# Designing a minibinder for the Spo0A C-terminal domain

The target was a sporulation initiation factor Spo0A C-terminal domain-containing protein from Eubacteriales.

Target sequence: MDAEKYIVTKAMLQLGFTPGYNGFFFLRDAVLTTLRDPETLTLITKLIYAPLAKAYGTTAENIEKSIRKAASAVWNRNGGSEKTIAVLNSEYKYSDARPENRELISLICRFVEQAGETFDTDIRSRV

Starting minibinder: MEDFKEYFPVNKEEFKKMPPELKEEFFEILKELYKDGIDEEEFKKLAKAYNEGDLEEIYKILQ

All structures and binding effects described here were predicted by computation, and none was measured.

## Helix 2 and its neighbours

The first variant combined E28W, E32M and D36F, and computed binding went down. In the starting binder, E28 and E32 hydrogen bonded to the backbone of target M1, while D36 made a hydrogen bond to target Y6 and a salt bridge with target K10. The hydrophobic replacements lay against target K5, Y6 and T9 but kept none of those bonds. Losing the polar links probably cost more than the new contacts repaid.

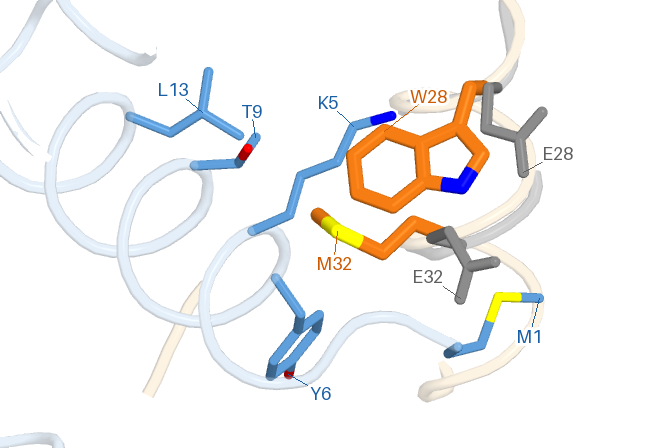
Binder edits E32M and E28W beside target M1, K5, Y6 and T9, with old side chains gray, new ones orange and target residues blue. Here and below, any dashes link polar atoms that lie close in one sampled model; the text follows the consensus of the predictions, so the two can differ.

L22N, F26M and E52I together were predicted to weaken binding greatly against the starting design, still the running best. Binder L22 had rested on an aromatic patch formed by target F25, F26 and Y56, and binder F26 on target P19, whereas binder E52 only grazed the target. The variant could not be placed reliably, so its contacts were unknown. A polar asparagine may have been a poor partner for those rings.

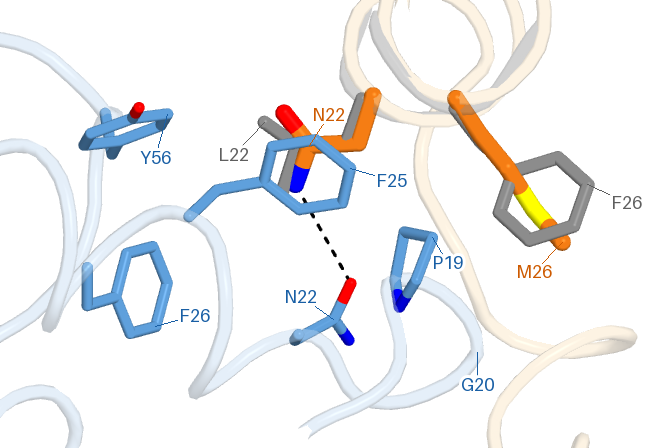
Binder edits L22N and F26M near target P19, F25, F26 and Y56.

With I29W, D36Y and L62V, the design was far inferior by the score and had no dependable binding position. Binder I29 had fitted among target T9, P19 and F25, where tryptophan might have been too large. Tyrosine also removed the charge that paired with target K10, and valine shortened the side chain that had met target L13 and Q14.

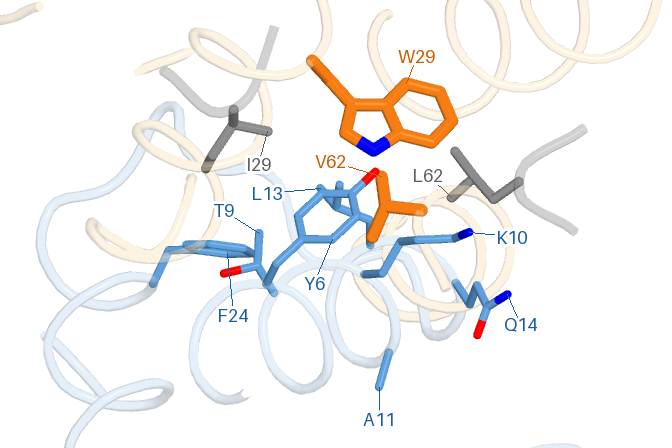
I29W and L62V, overlaid on the earlier design's pose, with target Y6, T9, K10, L13 and Q14.

Computed binding fell steeply for L33I with L62F. In the running best, binder L33 touched target Y6, and binder L62 lay against target L13 and Q14 while its backbone hydrogen bonded to target K10. No trustworthy complex emerged for the variant. Both replacements were still hydrophobic, which suggests a problem of shape: isoleucine branches closer to the backbone than leucine, and phenylalanine needs more room.

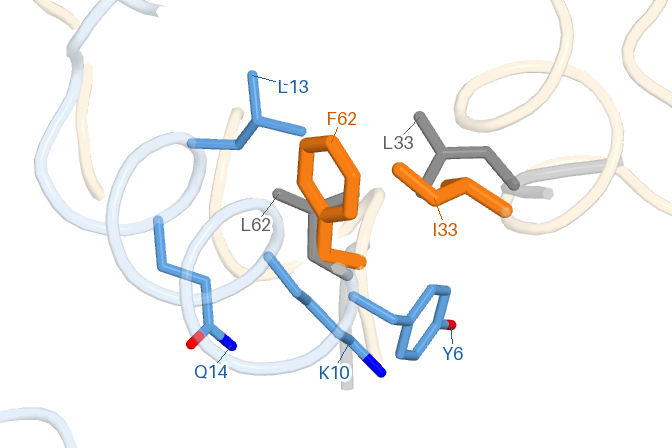
L62F and L33I beside target Y6, K10, L13 and Q14.

## Contacts across the four helices

E14D, L55Y and Q63L left computed binding about level, and the edits were not kept. Binder D14 retained the salt bridge with target K69, though it no longer leaned on target Y21. Binder Y55 traded leucine's contacts with target L15, K83, T84 and V87 for target G16 and V74, including a hydrogen bond to the V74 backbone. Binder position 63 stayed peripheral. Gains and losses may have cancelled.

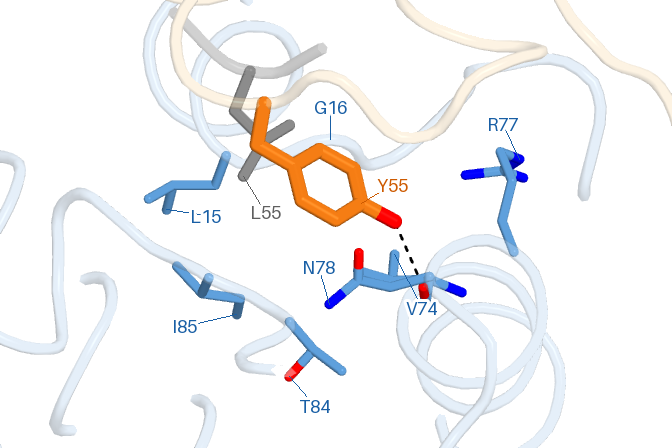
L55Y among target L15, G16, V74, R77 and T84.

The next variant, E14K with Y50V and L62A, was predicted to weaken binding severely, and its placement was uncertain. Lysine put a positive charge where the binder had paired with target K69, inviting repulsion. Valine lacked the hydroxyl with which binder Y50 had bonded to the backbone of target L13 and F17, and alanine removed most of the binder L62 side chain. Any of these could have contributed.

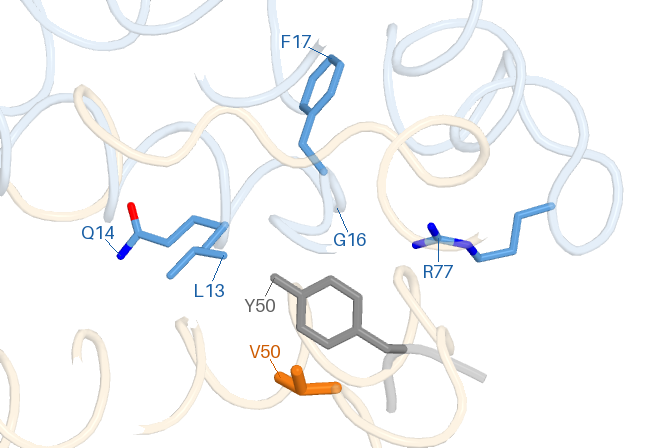
Y50V, overlaid on the earlier design's pose, with target L13, Q14, G16 and F17.

Pairing E14T with I29Y gave a design far inferior by the score. There was no reliable complex to inspect, but the old contacts suggested two causes. Threonine could not maintain the salt bridge with target K69, and tyrosine, like tryptophan before it, may have overfilled the space between target T9, P19 and F25.

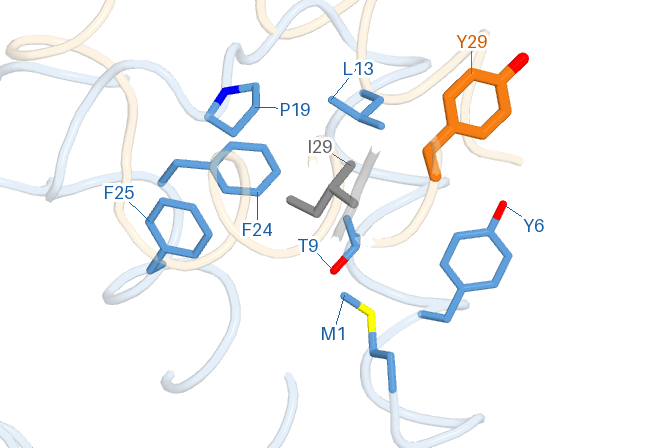
I29Y, overlaid on the earlier design's pose, with target T9, P19, F24 and F25.

V10L and E32D sent computed binding sharply down. Binder V10 had sat against target G20, and binder E32 had reached target M1 and Y6. Leucine might have crowded the first site, or aspartate fallen short at the second. With no settled position for the variant, the contacts did not explain why such conservative edits cost so much.

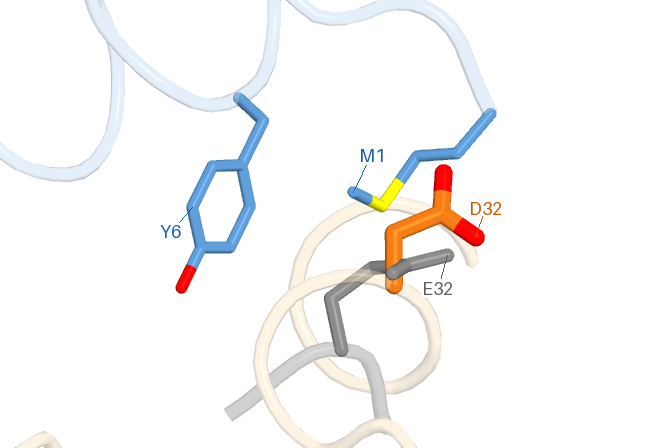
E32D beside target M1 and Y6.

For E14Q, L22W and E52S, the prediction was much weaker binding, without a well-defined complex. Glutamine kept roughly the length of binder E14 but lost the charge facing target K69. Tryptophan could in principle stack with target F25, F26 and Y56, yet may have been too bulky for the place leucine occupied. Binder E52 had only brushed target N78.

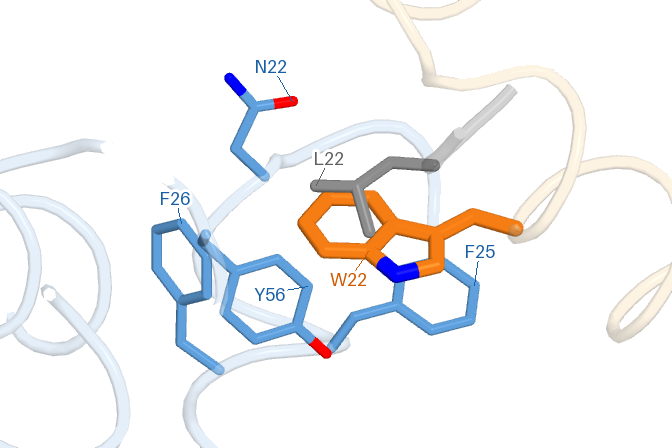
L22W facing target N22, F25, F26 and Y56.

## Helix 4 and the target's aromatic patch

L55S with Y59F was superior by the score and became the running best. Binder S55 kept only target K83 from leucine's former partners. Meanwhile binder F59 reached target K83 and F111 as well as Q14, which tyrosine had already touched. Dropping the hydroxyl plausibly let the ring settle against the nonpolar target F111, although the two edits were not tested separately.

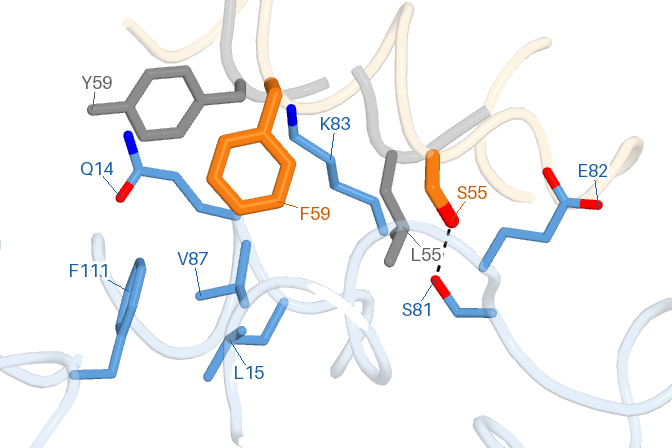
L55S and Y59F with target Q14, L15, K83, V87 and F111.

On that new background, L22N, N51Q and S55L drove computed binding far down. Binder N22 still touched target F25 and Y56, and even hydrogen bonded to the target's own N22. Binder L55 regained target T84, binder F59 lost target K83, and binder position 51 had no stable contact before or after. One reading is that the new hydrogen bond could not repay the cost of taking an amide out of water and setting it against aromatic rings.

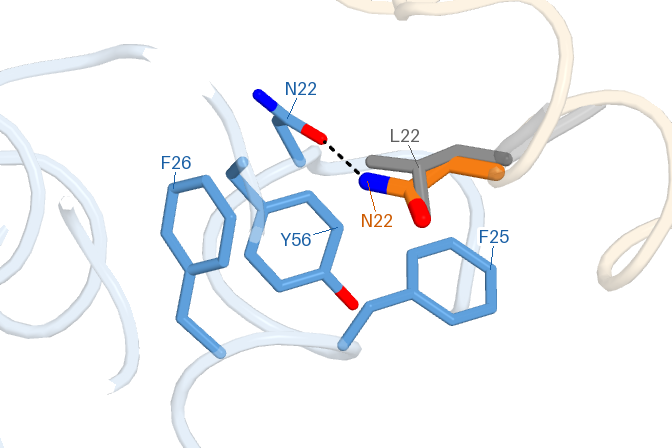
Binder edit L22N beside target N22, F25, F26 and Y56.

L22S and D36N were predicted to weaken binding. The small binder S22 held on to target F25 but lost target N22 and Y56. Binder N36 remained against target Y6, without the hydrogen bond to it or the salt bridge with target K10. Since asparagine is nearly the same size as aspartate, those lost bonds pointed to a role for the acid group itself.

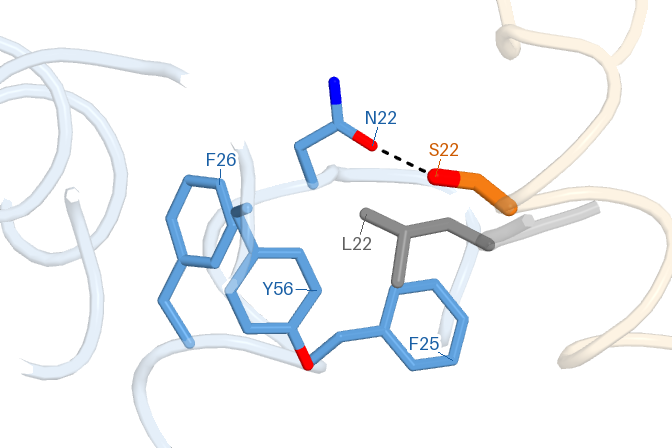
L22S facing target N22, F25, F26 and Y56.

With F26A, D36E and S55L, computed binding went up, and all three edits joined Y59F in the running best. Binder E36 preserved the bonds to target Y6 and K10 on a longer side chain. The restored binder L55 covered target L15 and T84 as well as K83, while binder A26 only skimmed target P19 and F25.

Elsewhere, binder N11 and E14 gained hydrogen bonds to the backbone of target G20 and N22, respectively, though binder E14 and L22 lost some packing. Fuller contact at binder position 55 or a small shift in seating could explain the gain, but no single edit could be credited.

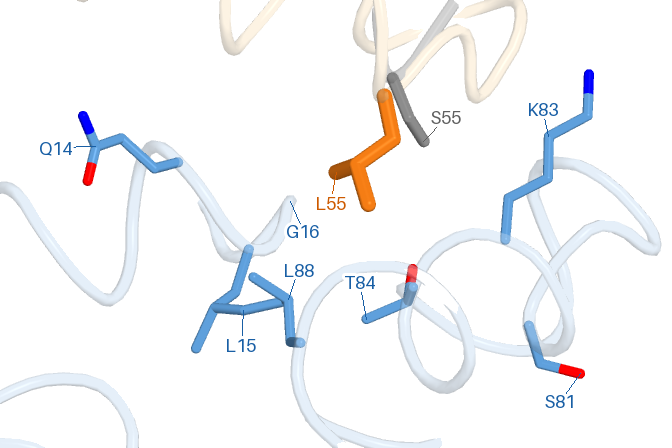
S55L among target L15, G16, K83, T84 and L88.

## The N-terminal loop and helix 2

The combination of P9R, L22V and I58L was far inferior by the score and yielded no credible placement. Binder P9 had touched target T18 and R77, with its backbone hydrogen bonded to T18. Arginine may have loosened that loop and brought a like charge near target R77. Valine offered less reach toward target F25 and Y56, and I58L reshaped a side chain that had met target Q14.

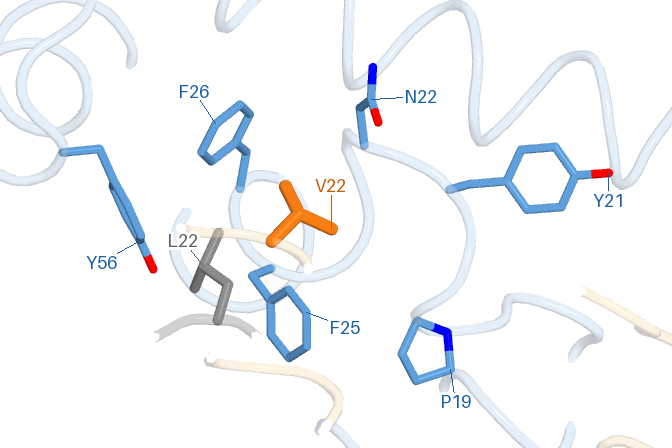
L22V near target N22, F25, F26 and Y56.

With F8L, L22N and N51Q, computed binding dropped heavily, and the bound arrangement was unresolved. Binder F8 had spanned target L13, T18 and P19, whereas binder N51 scarcely reached target R77. Every variant containing L22N had now fared far worse, making the loss of leucine against target F25 and Y56 the leading suspect.

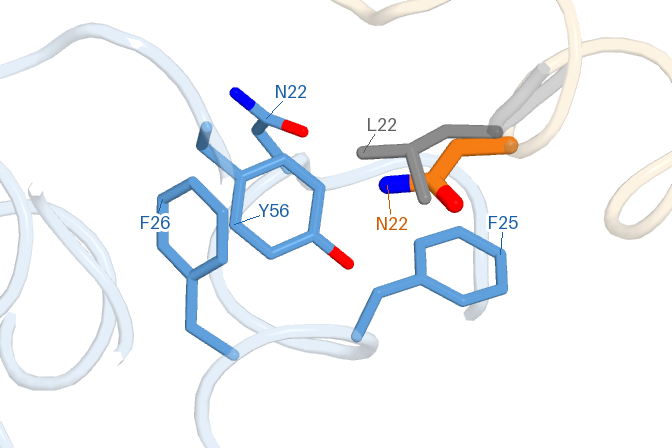
Binder edit L22N with target N22, F25, F26 and Y56.

V10N, I29N and E36W were predicted to weaken binding drastically, leaving no convincing model of the complex. Binder V10 had lain against target G20, and binder I29 among target T9, P19, F24 and F25, a largely nonpolar site that probably suited asparagine poorly. Tryptophan also removed the acid group with which binder E36 had bonded to target Y6 and K10.

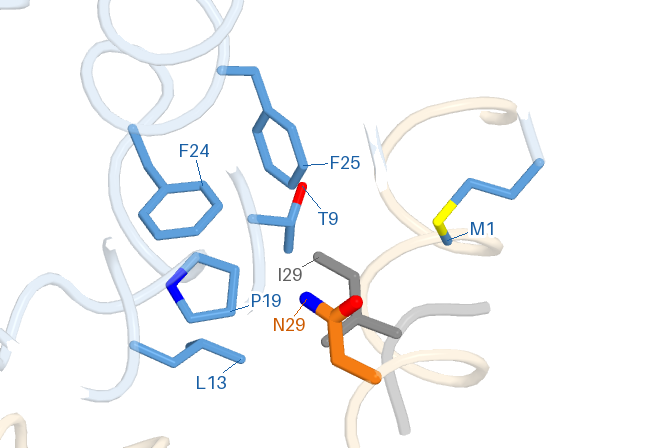
I29N among target T9, P19, F24 and F25.

F8L, L30I and K35E left predicted binding essentially unchanged, so the running best stayed. Binder L8 kept target P19 but lost target L13 and T18, and binder positions 30 and 35 made no lasting target contact in either form. Other binder contacts came and went, perhaps offsetting one another. That F8L was tolerated here added to the suspicion of L22N in the earlier variant carrying both.

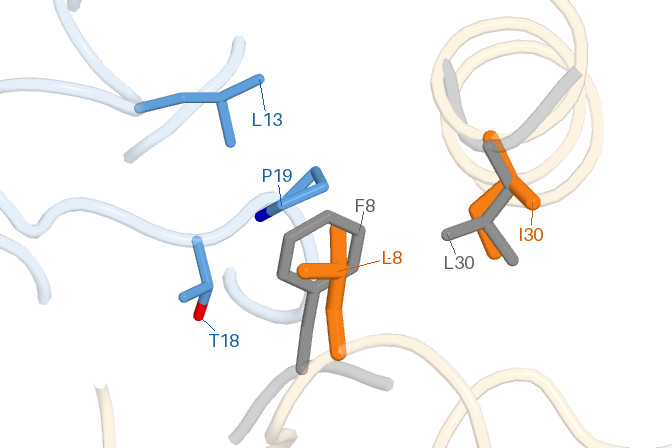
F8L and L30I with target L13, T18 and P19.

## What the target wants from a binder

The best design overall differed from the start by F26A, D36E and Y59F. It was superior to the start by the score, and its interface was predicted with confidence.

Final minibinder: MEDFKEYFPVNKEEFKKMPPELKEEAFEILKELYKEGIDEEEFKKLAKAYNEGDLEEIFKILQ

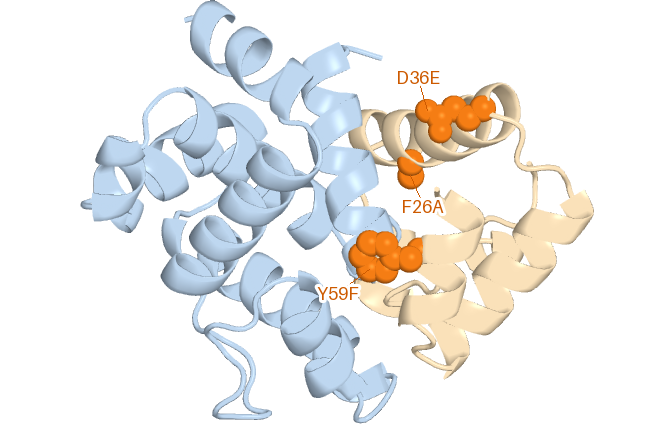
The whole final complex, with the target pale blue, the binder pale orange and the side chains that differ from the start as orange spheres.

The predictions favored medium-sized hydrophobic side chains on helix 2: binder L22 against target F25 and Y56, and binder I29 among target T9, P19, F24 and F25. Around these, they favored acidic residues at binder position 14, facing target K69, and at position 36, facing target Y6 and K10. On helix 4, the preferred combination was binder F59 against target F111, binder L62 against target L13 and Q14, and leucine at the more tolerant binder position 55. Binder Y50, bonded to the target backbone, also seemed worth keeping, though it was changed only once.

The predictions argued against smaller, polar or bulky aromatic replacements at binder positions 22 and 29, against removing the negative charge at 14 or 36, and against resizing binder L62. Because edits always came in groups, these preferences are inferences from patterns across variants.